Design review of a nanobody against a CPCC domain protein

The starting design was a 118-residue nanobody, modelled with its CDRs and framework lying against a bacterial cysteine-rich CPCC domain-containing protein.

Target sequence: MLVSSILNSEVMMVRYTCPCCGYQTLEEEPPGTYDICRICFWENDGVQFDDPDYEGGANTVSLRQAQQNYIQFGASERLFCDDVRKPNKHDRKDPDWRPFSSKLT

Starting nanobody: QVQLVESGGGLVQPGGSLRLSCVASGFTSSKYKLNWFRQAPGKEREFVAGVYADDSLTYYADSVKGRFTVSRDDAKNTVYLQMNSLKPEDTGVYYCKRDDPLPFEQLWGQGTQVTVSS

A model of the two together, with the target as the first chain:
């Protein structure tokens, strides 16, 4: 194992918080990268990041709804339940991340 | 080799129509969510429309609802974007993207130019 290959791997491991599930799975900092979180399948749409109730982006549900969906059944949308993976001991959850409140009128 | 290739762009007058194609190679496109994005000069890429795996749902940005339709032909491994009632604001490079839950596996096409001008 070469020292340079170990160093390159360590430098490339910066991860950013998924706004839907709170796990640090994104390669680039939100918003607007269209990266997909492997834990919840949220697609990082900058318009939906800036407006958590907007439903016209790359995700058919708003960010607020996706967060509630993840809590309820483990994915941003029900159709992705078989495409996601559960977090394990190697996944880091951002201690400062908070879900939005449920929208009550 | 795994790739997406867009085609069907061109110059069209306002009110006209175009049909874009996104041909997938090296994988079965119906197993993936596929999205269309566009980028106007000097602007960020924006979501346009998409289709879920197995054609279970199509969905659209508010700015194109009622004018654009996504469809899929599994025999040709191709996703289409039918664009009607085109406006100058629809001008841009249109990209097809395969959504993939694996990190670093997002696949983008090279894009096709659409120009809506008098």
């Amino acid at each position: 194992m070469l020292v340079s290959s170990i160093l390159n791997s360590e430098v490339m491991m910066v991860r950013y918080t998924c706004p839907c599930c709170g796990y640090q799975t994104l390669e680039e900092e939100p918003p607007g990268t269209y990266d997909i979180c492997r834990i919840c399948f949220w697609e990082n749409d900058g318009v939906q990041f800036d407006d958590p109730d907007y439903e016209g982006g790359a995700n058919t549900v708003s960010l607020r709804q996706a967060q509630q969906n993840y809590i309820q059944f483990g994915a941003s949308e029900r159709l992705f339940c078989d495409d996601v993976r559960k977090p394990n001991k190697h996944d880091r959850k951002d201690p400062d991340w908070r879900p939005f409140s449920s929208k009550l009128t | 080799q795994v790739q997406l290739v867009e085609s069907g762009g061109g110059l069209v007058q306002p009110g006209g129509s175009l049909r874009l194609s996104c041909v997938a190679s090296g994988f079965t496109s119906s197993k993936y969510k596929l999205n269309w994005f566009r980028q106007a000069p000097g602007k960020e890429r924006e979501f346009v429309a998409g289709v879920y795996a197995d054609d279970s749902l199509t969905y659209y940005a508010d700015s194109v609802k009622g004018r654009f339709t996504v469809s899929r032909d599994d025999a040709k491994n191709t996703v289409y974007l039918q664009m009607n009632s085109l406006k100058p604001e629809d001008t841009g490079v249109y990209y097809c993207k395969r959504d993939d839950p694996l990190p670093f596996e997002q696949l983008w096409g090279q894009g096709t130019q659409v120009t809506v001008s008098s």

Residues are numbered sequentially along each chain, without an antibody numbering scheme. All structures were computed, as was every judgement that a replacement raised, lowered or preserved binding; nothing was measured.

The binder's Lys33, Asn35 and Lys97 converged on target Glu43. Its framework met target Tyr34, Tyr54, Gly57 and Ala58, CDR2 reached target Thr60, Glu77, Leu79 and Phe80, and CDR3 covered target Ile36, Arg38 and Phe41. Each step below altered the parent, meaning the best design up to that point.

Step 1. Tyr52Leu/Lys97Ile replaced a CDR2 tyrosine touching target Thr60, Glu77, Leu79 and Phe80, and a CDR3 lysine bonded to target Glu43 and the Tyr34 backbone. What this did was sharply reduce predicted binding, and the parent stood. No reliable binding position emerged. Isoleucine can make neither of the lysine's polar bonds, a plausible cause, though the two replacements were not separated.

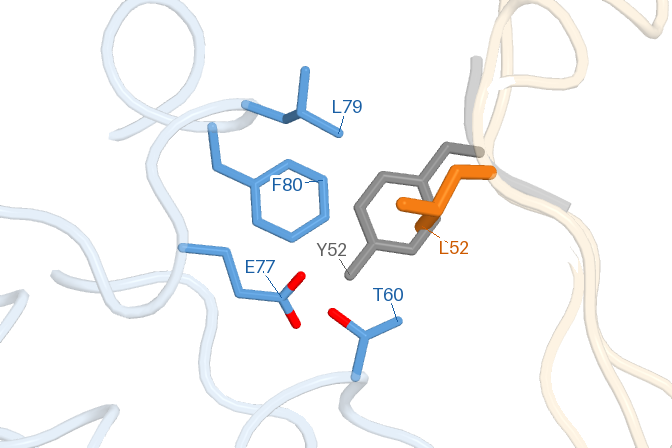
Tyr52Leu beside target Thr60, Glu77, Leu79 and Phe80, with the old side chain gray, the new one orange and target residues blue. Throughout, dashed lines are the polar contacts of just the one model drawn; the text counts only contacts that most of the models share.

Step 2. Ser56Glu/Leu57Phe changed CDR2 residues that only grazed target Leu79 and Thr60, respectively. Predicted binding was greatly weakened relative to the parent. The model could not place this variant with confidence, and such faint original contacts do not explain the loss.

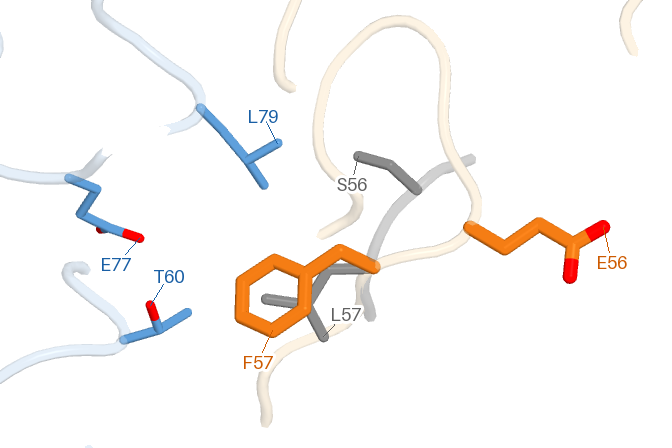
Leu57Phe and Ser56Glu laid onto the parent's pose, near target Thr60, Glu77 and Leu79.

Step 3. Tyr52Leu/Asp54Gly again removed the tyrosine hydrogen-bonded to target Thr60 and Glu77, along with an aspartate lacking a steady partner. With these in place, predicted binding rose, and the variant became the parent. Leu52 rested against target Leu79, while Gly54 stayed unengaged. The tyrosine's hydrogen bonds were apparently dispensable, which cast suspicion on Lys97Ile in step 1.

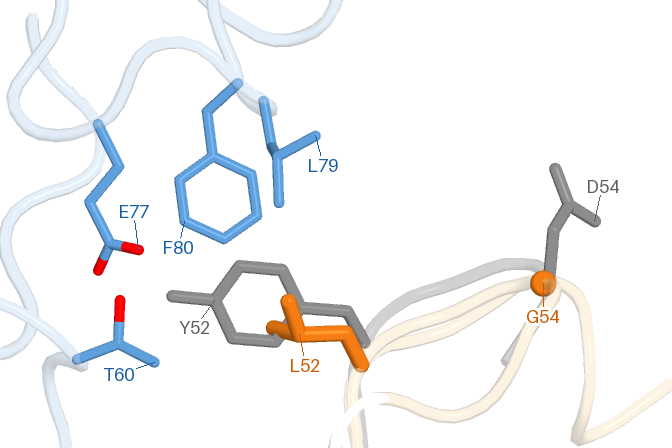
Tyr52Leu and Asp54Gly with target Thr60, Glu77, Leu79 and Phe80.

Step 4. Tyr59Phe/Asp99Tyr altered a CDR2 contact with target Thr60 and a CDR3 aspartate lying against target Ile36, close to the like charge of Glu43. This binder was predicted to bind more weakly than the parent. Phe59 met target Ala58 and Thr60, and Tyr99 reached Ile36, Phe41 and Phe80. The added contacts do not explain the decline, though a tyrosine ring may have been too bulky at 99.

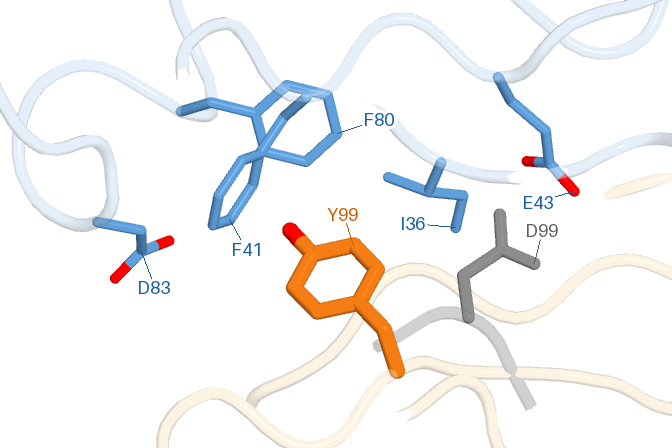
Asp99Tyr among target Ile36, Phe41, Glu43, Phe80 and Asp83.

Step 5. Leu57Thr/Asp99Ser replaced a leucine with no steady contact and the same aspartate near target Glu43. The modelled interface was plausibly more stable, and both replacements were carried forward. Ser99 touched target Phe41 and hydrogen-bonded to Glu43, while binder Asn35 gained a bond to the target's Ala58 backbone. Thr57 found no partner, so relief of charge repulsion at 99 seemed the likelier explanation.

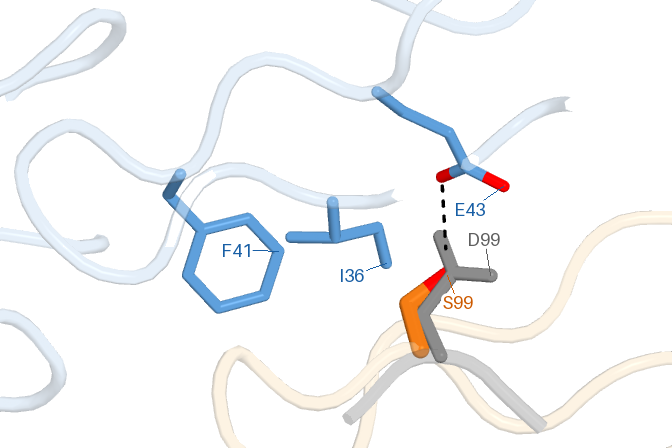
Asp99Ser with target Ile36, Phe41 and Glu43.

Step 6. Lys33Arg/Gln106Glu changed a CDR1 lysine engaging target Glu43, Phe80 and the Ala58 backbone, and a CDR3 glutamine resting on target Ile36. Engagement with the target was expected to be severely impaired, so the parent stayed. Arg33 kept the salt bridge and the Phe80 contact but not the backbone bond. Glu106 sat near target Asp35, where repulsion between carboxylates may have unsettled CDR3.

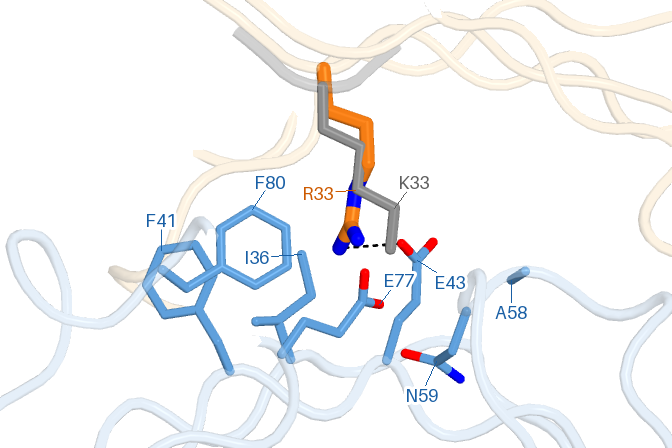
Lys33Arg amid target Ile36, Phe41, Glu43, Ala58, Asn59, Glu77 and Phe80.

Step 7. Tyr59Asn/Ser99Ala/Asp100Gly/Pro101Phe altered the contact with target Thr60 and a CDR3 stretch touching target Arg38, Phe41 and Glu43. The effect was a large drop in predicted binding. Binder Asn59 bonded to the target's Gly57 backbone, but all three new CDR3 residues merely brushed the surface. Losing a proline while gaining a glycine may have loosened the loop, and alanine could not keep the serine's hydrogen bond.

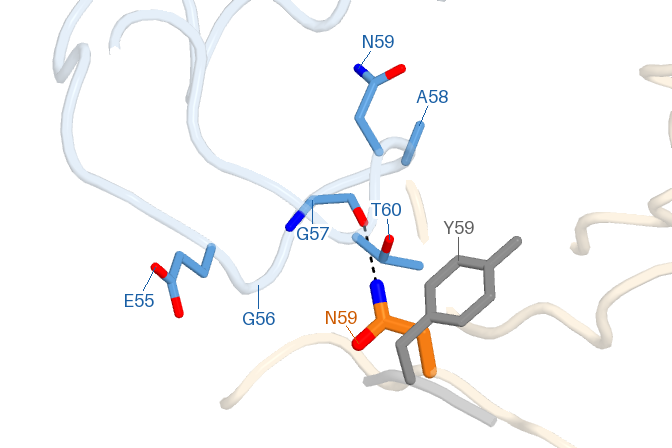
Tyr59Asn along the target stretch from Glu55 to Thr60.

Step 8. Ser30Thr/Lys33Arg/Tyr59His/Leu102Ala combined two positions lacking steady contacts, 30 and 102, with the lysine on target Glu43 and the tyrosine on target Thr60. Predicted binding improved relative to the parent, and all four were carried forward. Arg33 bridged target Glu43 and Glu77 and bonded to the Phe41 backbone, as its broad guanidinium group allows. His59 bonded to the target's Gly57 backbone, Ala102 met Asp83, and binder Lys31 settled onto target Leu79 and Phe80, although Ser99 lost its Glu43 bond. Credit could not be divided, but arginine was evidently acceptable at 33, pointing to Glu106 in step 6.

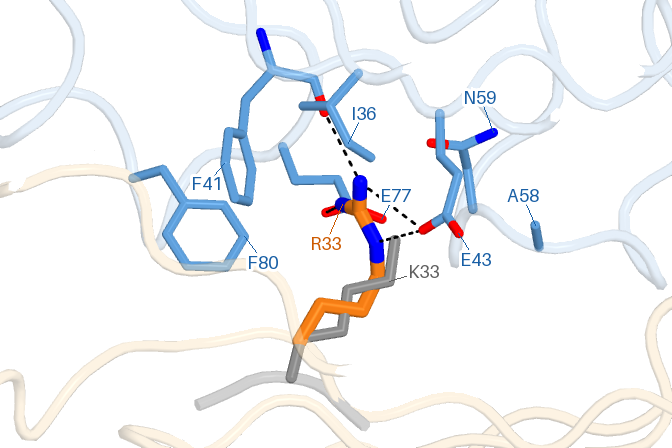
Lys33Arg with target Ile36, Phe41, Glu43, Ala58, Asn59, Glu77 and Phe80.

Step 9. His59Tyr/Ser99Asp/Pro101Ile/Gln106Glu replaced the histidine bonded to target Gly57, the serine on Ile36 and Phe41, the proline on Phe41, Phe80 and Asp83, and the glutamine now hydrogen-bonded to Asp35. With these in place, predicted binding fell steeply. No dependable pose was found. Adding acids where the parent faced target Glu43 and Asp35 was a likely contributor.

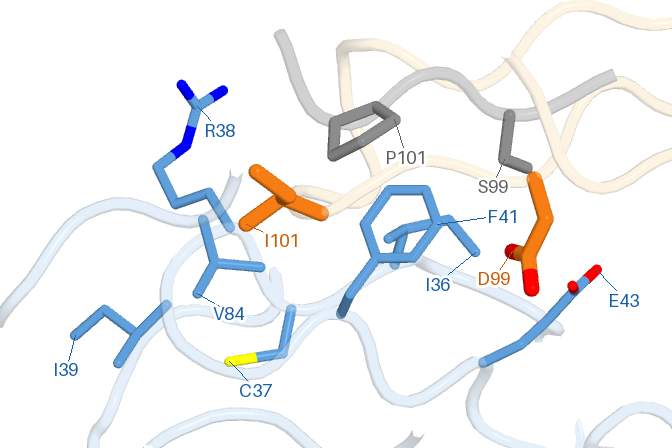
Pro101Ile and Ser99Asp laid onto the parent's pose, with target Ile36, Cys37, Arg38, Ile39, Phe41, Glu43 and Val84.

Step 10. Tyr32Arg/His59Arg/Ser99Gly/Asp100Ser changed light contacts with target Phe80 and Phe41 at 32 and 100, and firmer ones with Gly57, Ala58 and Thr60 at 59 and Ile36 and Phe41 at 99. This binder was predicted to bind far more weakly than the parent. Arg59 hydrogen-bonded along target Gly57, Ala58 and Thr60, but Gly99 scarcely reached Ile36 and binder Lys31 left target Leu79 and Phe80. The lost hydrophobic contact probably outweighed the new bonds.

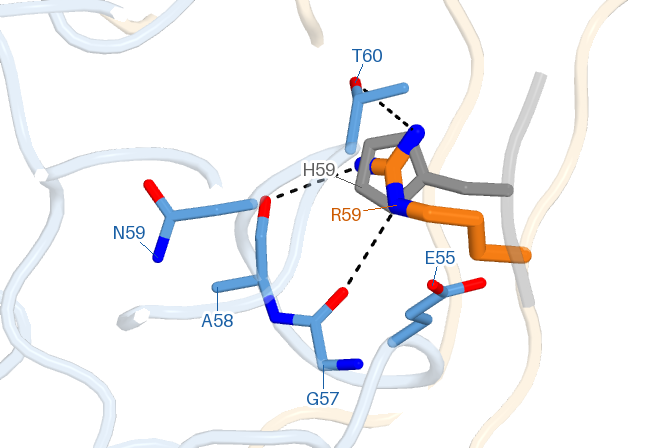
His59Arg beside target Glu55, Gly57, Ala58, Asn59 and Thr60.

Step 11. Tyr32Asn/Leu52Arg/His59Phe/Ser99Leu altered the light touch on target Phe80, the leucine against Thr60, Glu77, Leu79 and Phe80, the histidine on Gly57 and the serine on Ile36 and Phe41. The modelled interface was plausibly as stable as before, and the parent was retained. Arg52 formed a salt bridge with target Glu77 while still lying against Leu79 and Phe80. Phe59 and Leu99 covered much the same surfaces as their predecessors, suggesting some latitude at these positions.

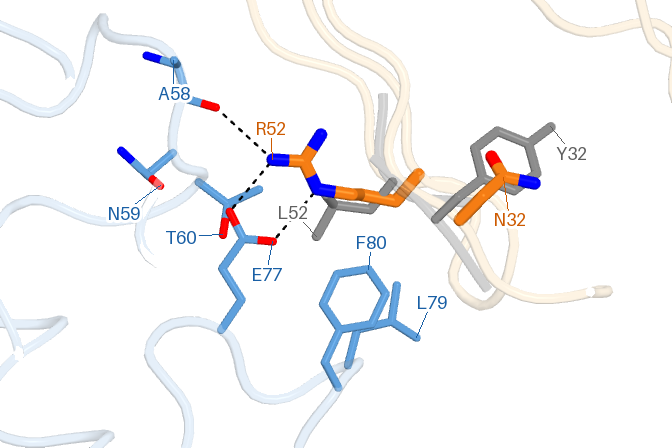
Leu52Arg and Tyr32Asn with target Ala58, Asn59, Thr60, Glu77, Leu79 and Phe80.

Step 12. Leu52Gln/Gly54Asp replaced that same leucine and a glycine skimming target Leu79. Engagement was expected to be preserved, and the parent was kept. Gln52 hydrogen-bonded to target Glu77 and maintained the other contacts, while Asp54 stayed peripheral. That the aspartate could return suggested step 3 owed more to position 52.

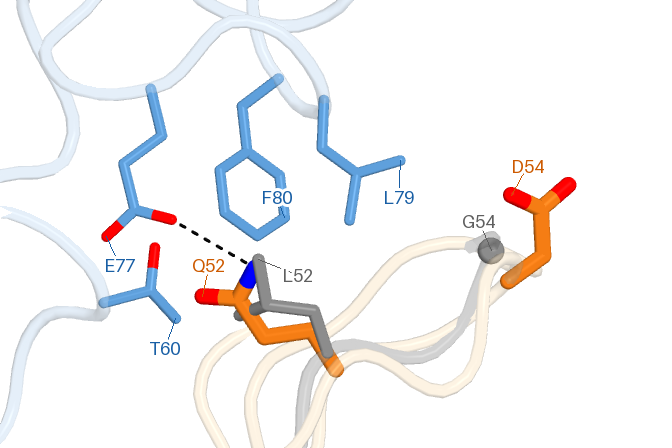
Leu52Gln and Gly54Asp near target Thr60, Glu77, Leu79 and Phe80.

Step 13. Leu52Arg/Thr57Asp/Asp100Asn/Ala102Pro changed the leucine on the target's Leu79 and Phe80 patch, a threonine now touching Thr60, an aspartate grazing Phe41 and the alanine on Asp83. The set greatly reduced predicted binding. Arg52 retained only target Thr60, Asp57 had no steady partner, Pro102 lay against Arg38 and Phe41, and binder Lys31 lost its hold. Since step 11 accommodated Arg52, its companions probably contributed to uncovering the patch.

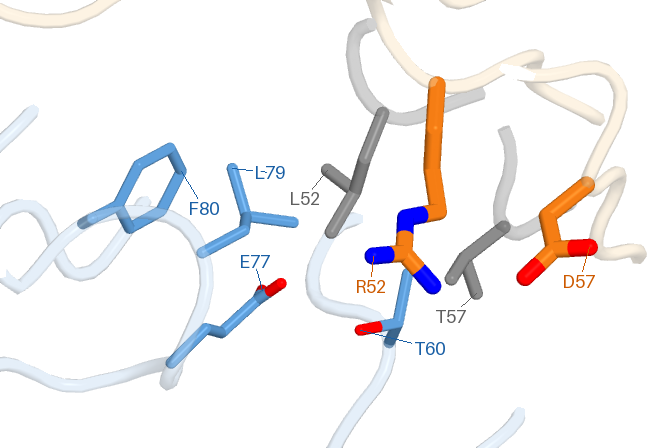
Leu52Arg and Thr57Asp with target Thr60, Glu77, Leu79 and Phe80.

Step 14. His59Tyr/Gln106Ile replaced residues hydrogen-bonded to the target's Gly57 backbone and Asp35, respectively. Predicted binding was essentially unchanged relative to the parent, which remained. Both bonds disappeared, but Tyr59 lay along target Ala58, Asn59 and Thr60, and Ile106 stayed on Ile36. Packing apparently sufficed at both sites.

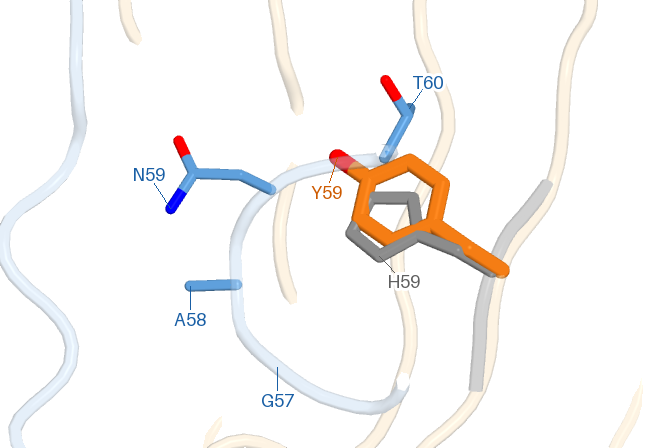
His59Tyr against target Gly57, Ala58, Asn59 and Thr60.

Step 15. Ser99Asp/Gln106Glu changed the serine on target Ile36 and Phe41 and the glutamine on Asp35 and Ile36. With this pair in place, predicted binding fell sharply. Asp99 sat near target Glu43 and Glu106 near Asp35, while binder Lys31 came off target Leu79 and Phe80. Because step 14 tolerated losing the Asp35 bond, charge repulsion was the more convincing cause.

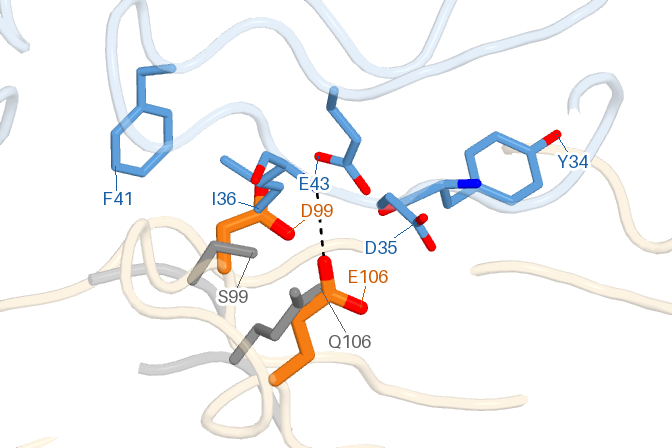
Ser99Asp and Gln106Glu facing target Tyr34, Asp35, Ile36, Phe41 and Glu43.

Step 16. Asn35Phe/Ser99Glu/Pro101Phe/Phe104Tyr replaced the CDR1 asparagine bonded to target Glu43 and Ala58, and three CDR3 residues that each touched target Phe41. This binder was predicted to bind much more weakly than the parent. Phe101 kept the proline's contacts, but Phe35 only rested on target Ala58, Glu99 approached Glu43, and binder Arg33 lost target Glu77. Removing a hydrogen-bond donor from Glu43 while bringing an acid close was probably costly.

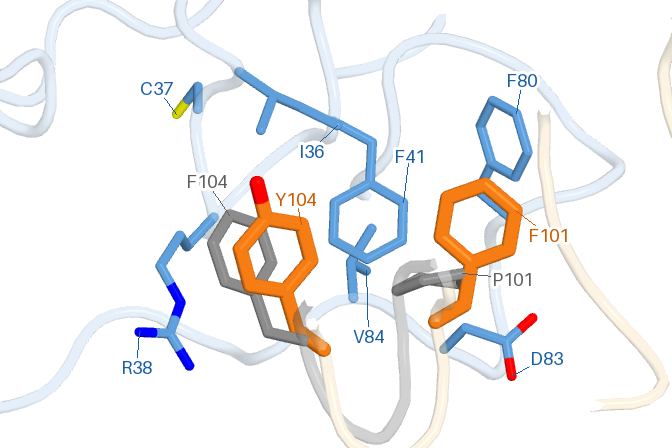
Pro101Phe and Phe104Tyr with target Ile36, Cys37, Arg38, Phe41, Phe80, Asp83 and Val84.

Step 17. Leu52Phe/His59Phe/Lys97Tyr/Ala102Tyr put aromatics where the parent touched target Leu79 and Phe80, Gly57 to Thr60, Tyr34 and Glu43, and Asp83, respectively. The modelled interface was plausibly far less stable. The binder sat differently, with Phe52 on target Ile36, Phe41 and Phe80, Phe59 on Leu79 and Phe80, and Tyr97 bonded to the Gly56 backbone. Loss of the lysine's anchoring salt bridge may have allowed the shift.

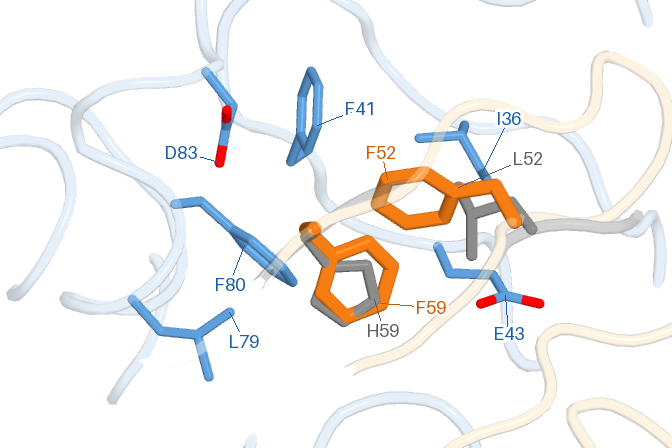
Leu52Phe and His59Phe with the parent laid onto the new pose, beside target Ile36, Phe41, Glu43, Leu79, Phe80 and Asp83.

Step 18. Ser99Thr/Gln106Ile changed two residues bordering target Ile36, the glutamine also bonding to Asp35. Engagement was expected to be about the same, and the parent stayed. Thr99 kept target Ile36 and Phe41, and Ile106 kept Ile36. Uncharged side chains of moderate size seemed to suit both sites.

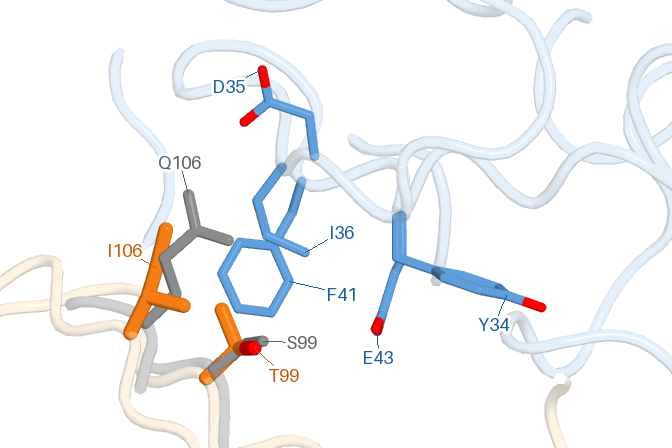
Ser99Thr and Gln106Ile with target Tyr34, Asp35, Ile36, Phe41 and Glu43.

Step 19. Asn35Asp/Lys97Leu/Pro101Lys/Phe104Ser replaced two partners of target Glu43 and two residues covering target Phe41. What this did was drastically reduce predicted binding. The variant had no well-defined pose, probably because it both removed polar support for Glu43 and stripped away hydrophobic cover.

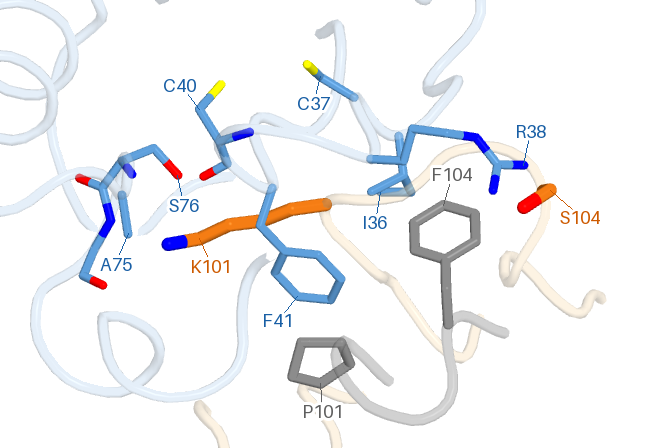
Pro101Lys and Phe104Ser laid onto the parent's pose, with target Ile36, Cys37, Arg38, Cys40, Phe41, Ala75, Ser76 and Glu77.

The best design overall came from step 8 and carried Ser30Thr/Lys33Arg/Tyr52Leu/Asp54Gly/Leu57Thr/Tyr59His/Asp99Ser/Leu102Ala. It was predicted to bind far better than the start, with a confidently modelled interface.

Final nanobody: QVQLVESGGGLVQPGGSLRLSCVASGFTSTKYRLNWFRQAPGKEREFVAGVLAGDSTTHYADSVKGRFTVSRDDAKNTVYLQMNSLKPEDTGVYYCKRSDPAPFEQLWGQGTQVTVSS

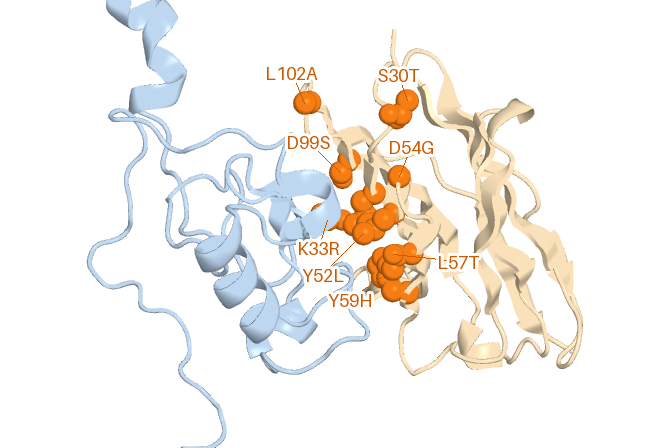
The final complex, with the target pale blue, the binder pale orange and side chains that differ from the start as orange spheres.

The predictions favored positive charges and hydrogen-bond donors around target Glu43, supplied by binder Arg33, Asn35 and Lys97, with Arg33 also reaching target Glu77. They also favored covering two hydrophobic patches. Binder Ser99, Pro101, Phe104 and Gln106 lay over target Ile36 and Phe41, while Lys31 and Leu52 covered target Leu79 and Phe80. Framework Phe37, Arg45, Phe47 and Trp108 held target Tyr34 and were never varied.

There was room for leucine, glutamine or, in one setting, arginine at binder position 52, and for histidine, tyrosine or phenylalanine at 59. Serine, threonine or leucine suited 99, and glutamine or isoleucine suited 106. Although replacements were always tested in groups, the predictions consistently argued against replacing Lys97, Asn35 or Pro101, and against acids at 99 and 106, which face the target's own Glu43 and Asp35.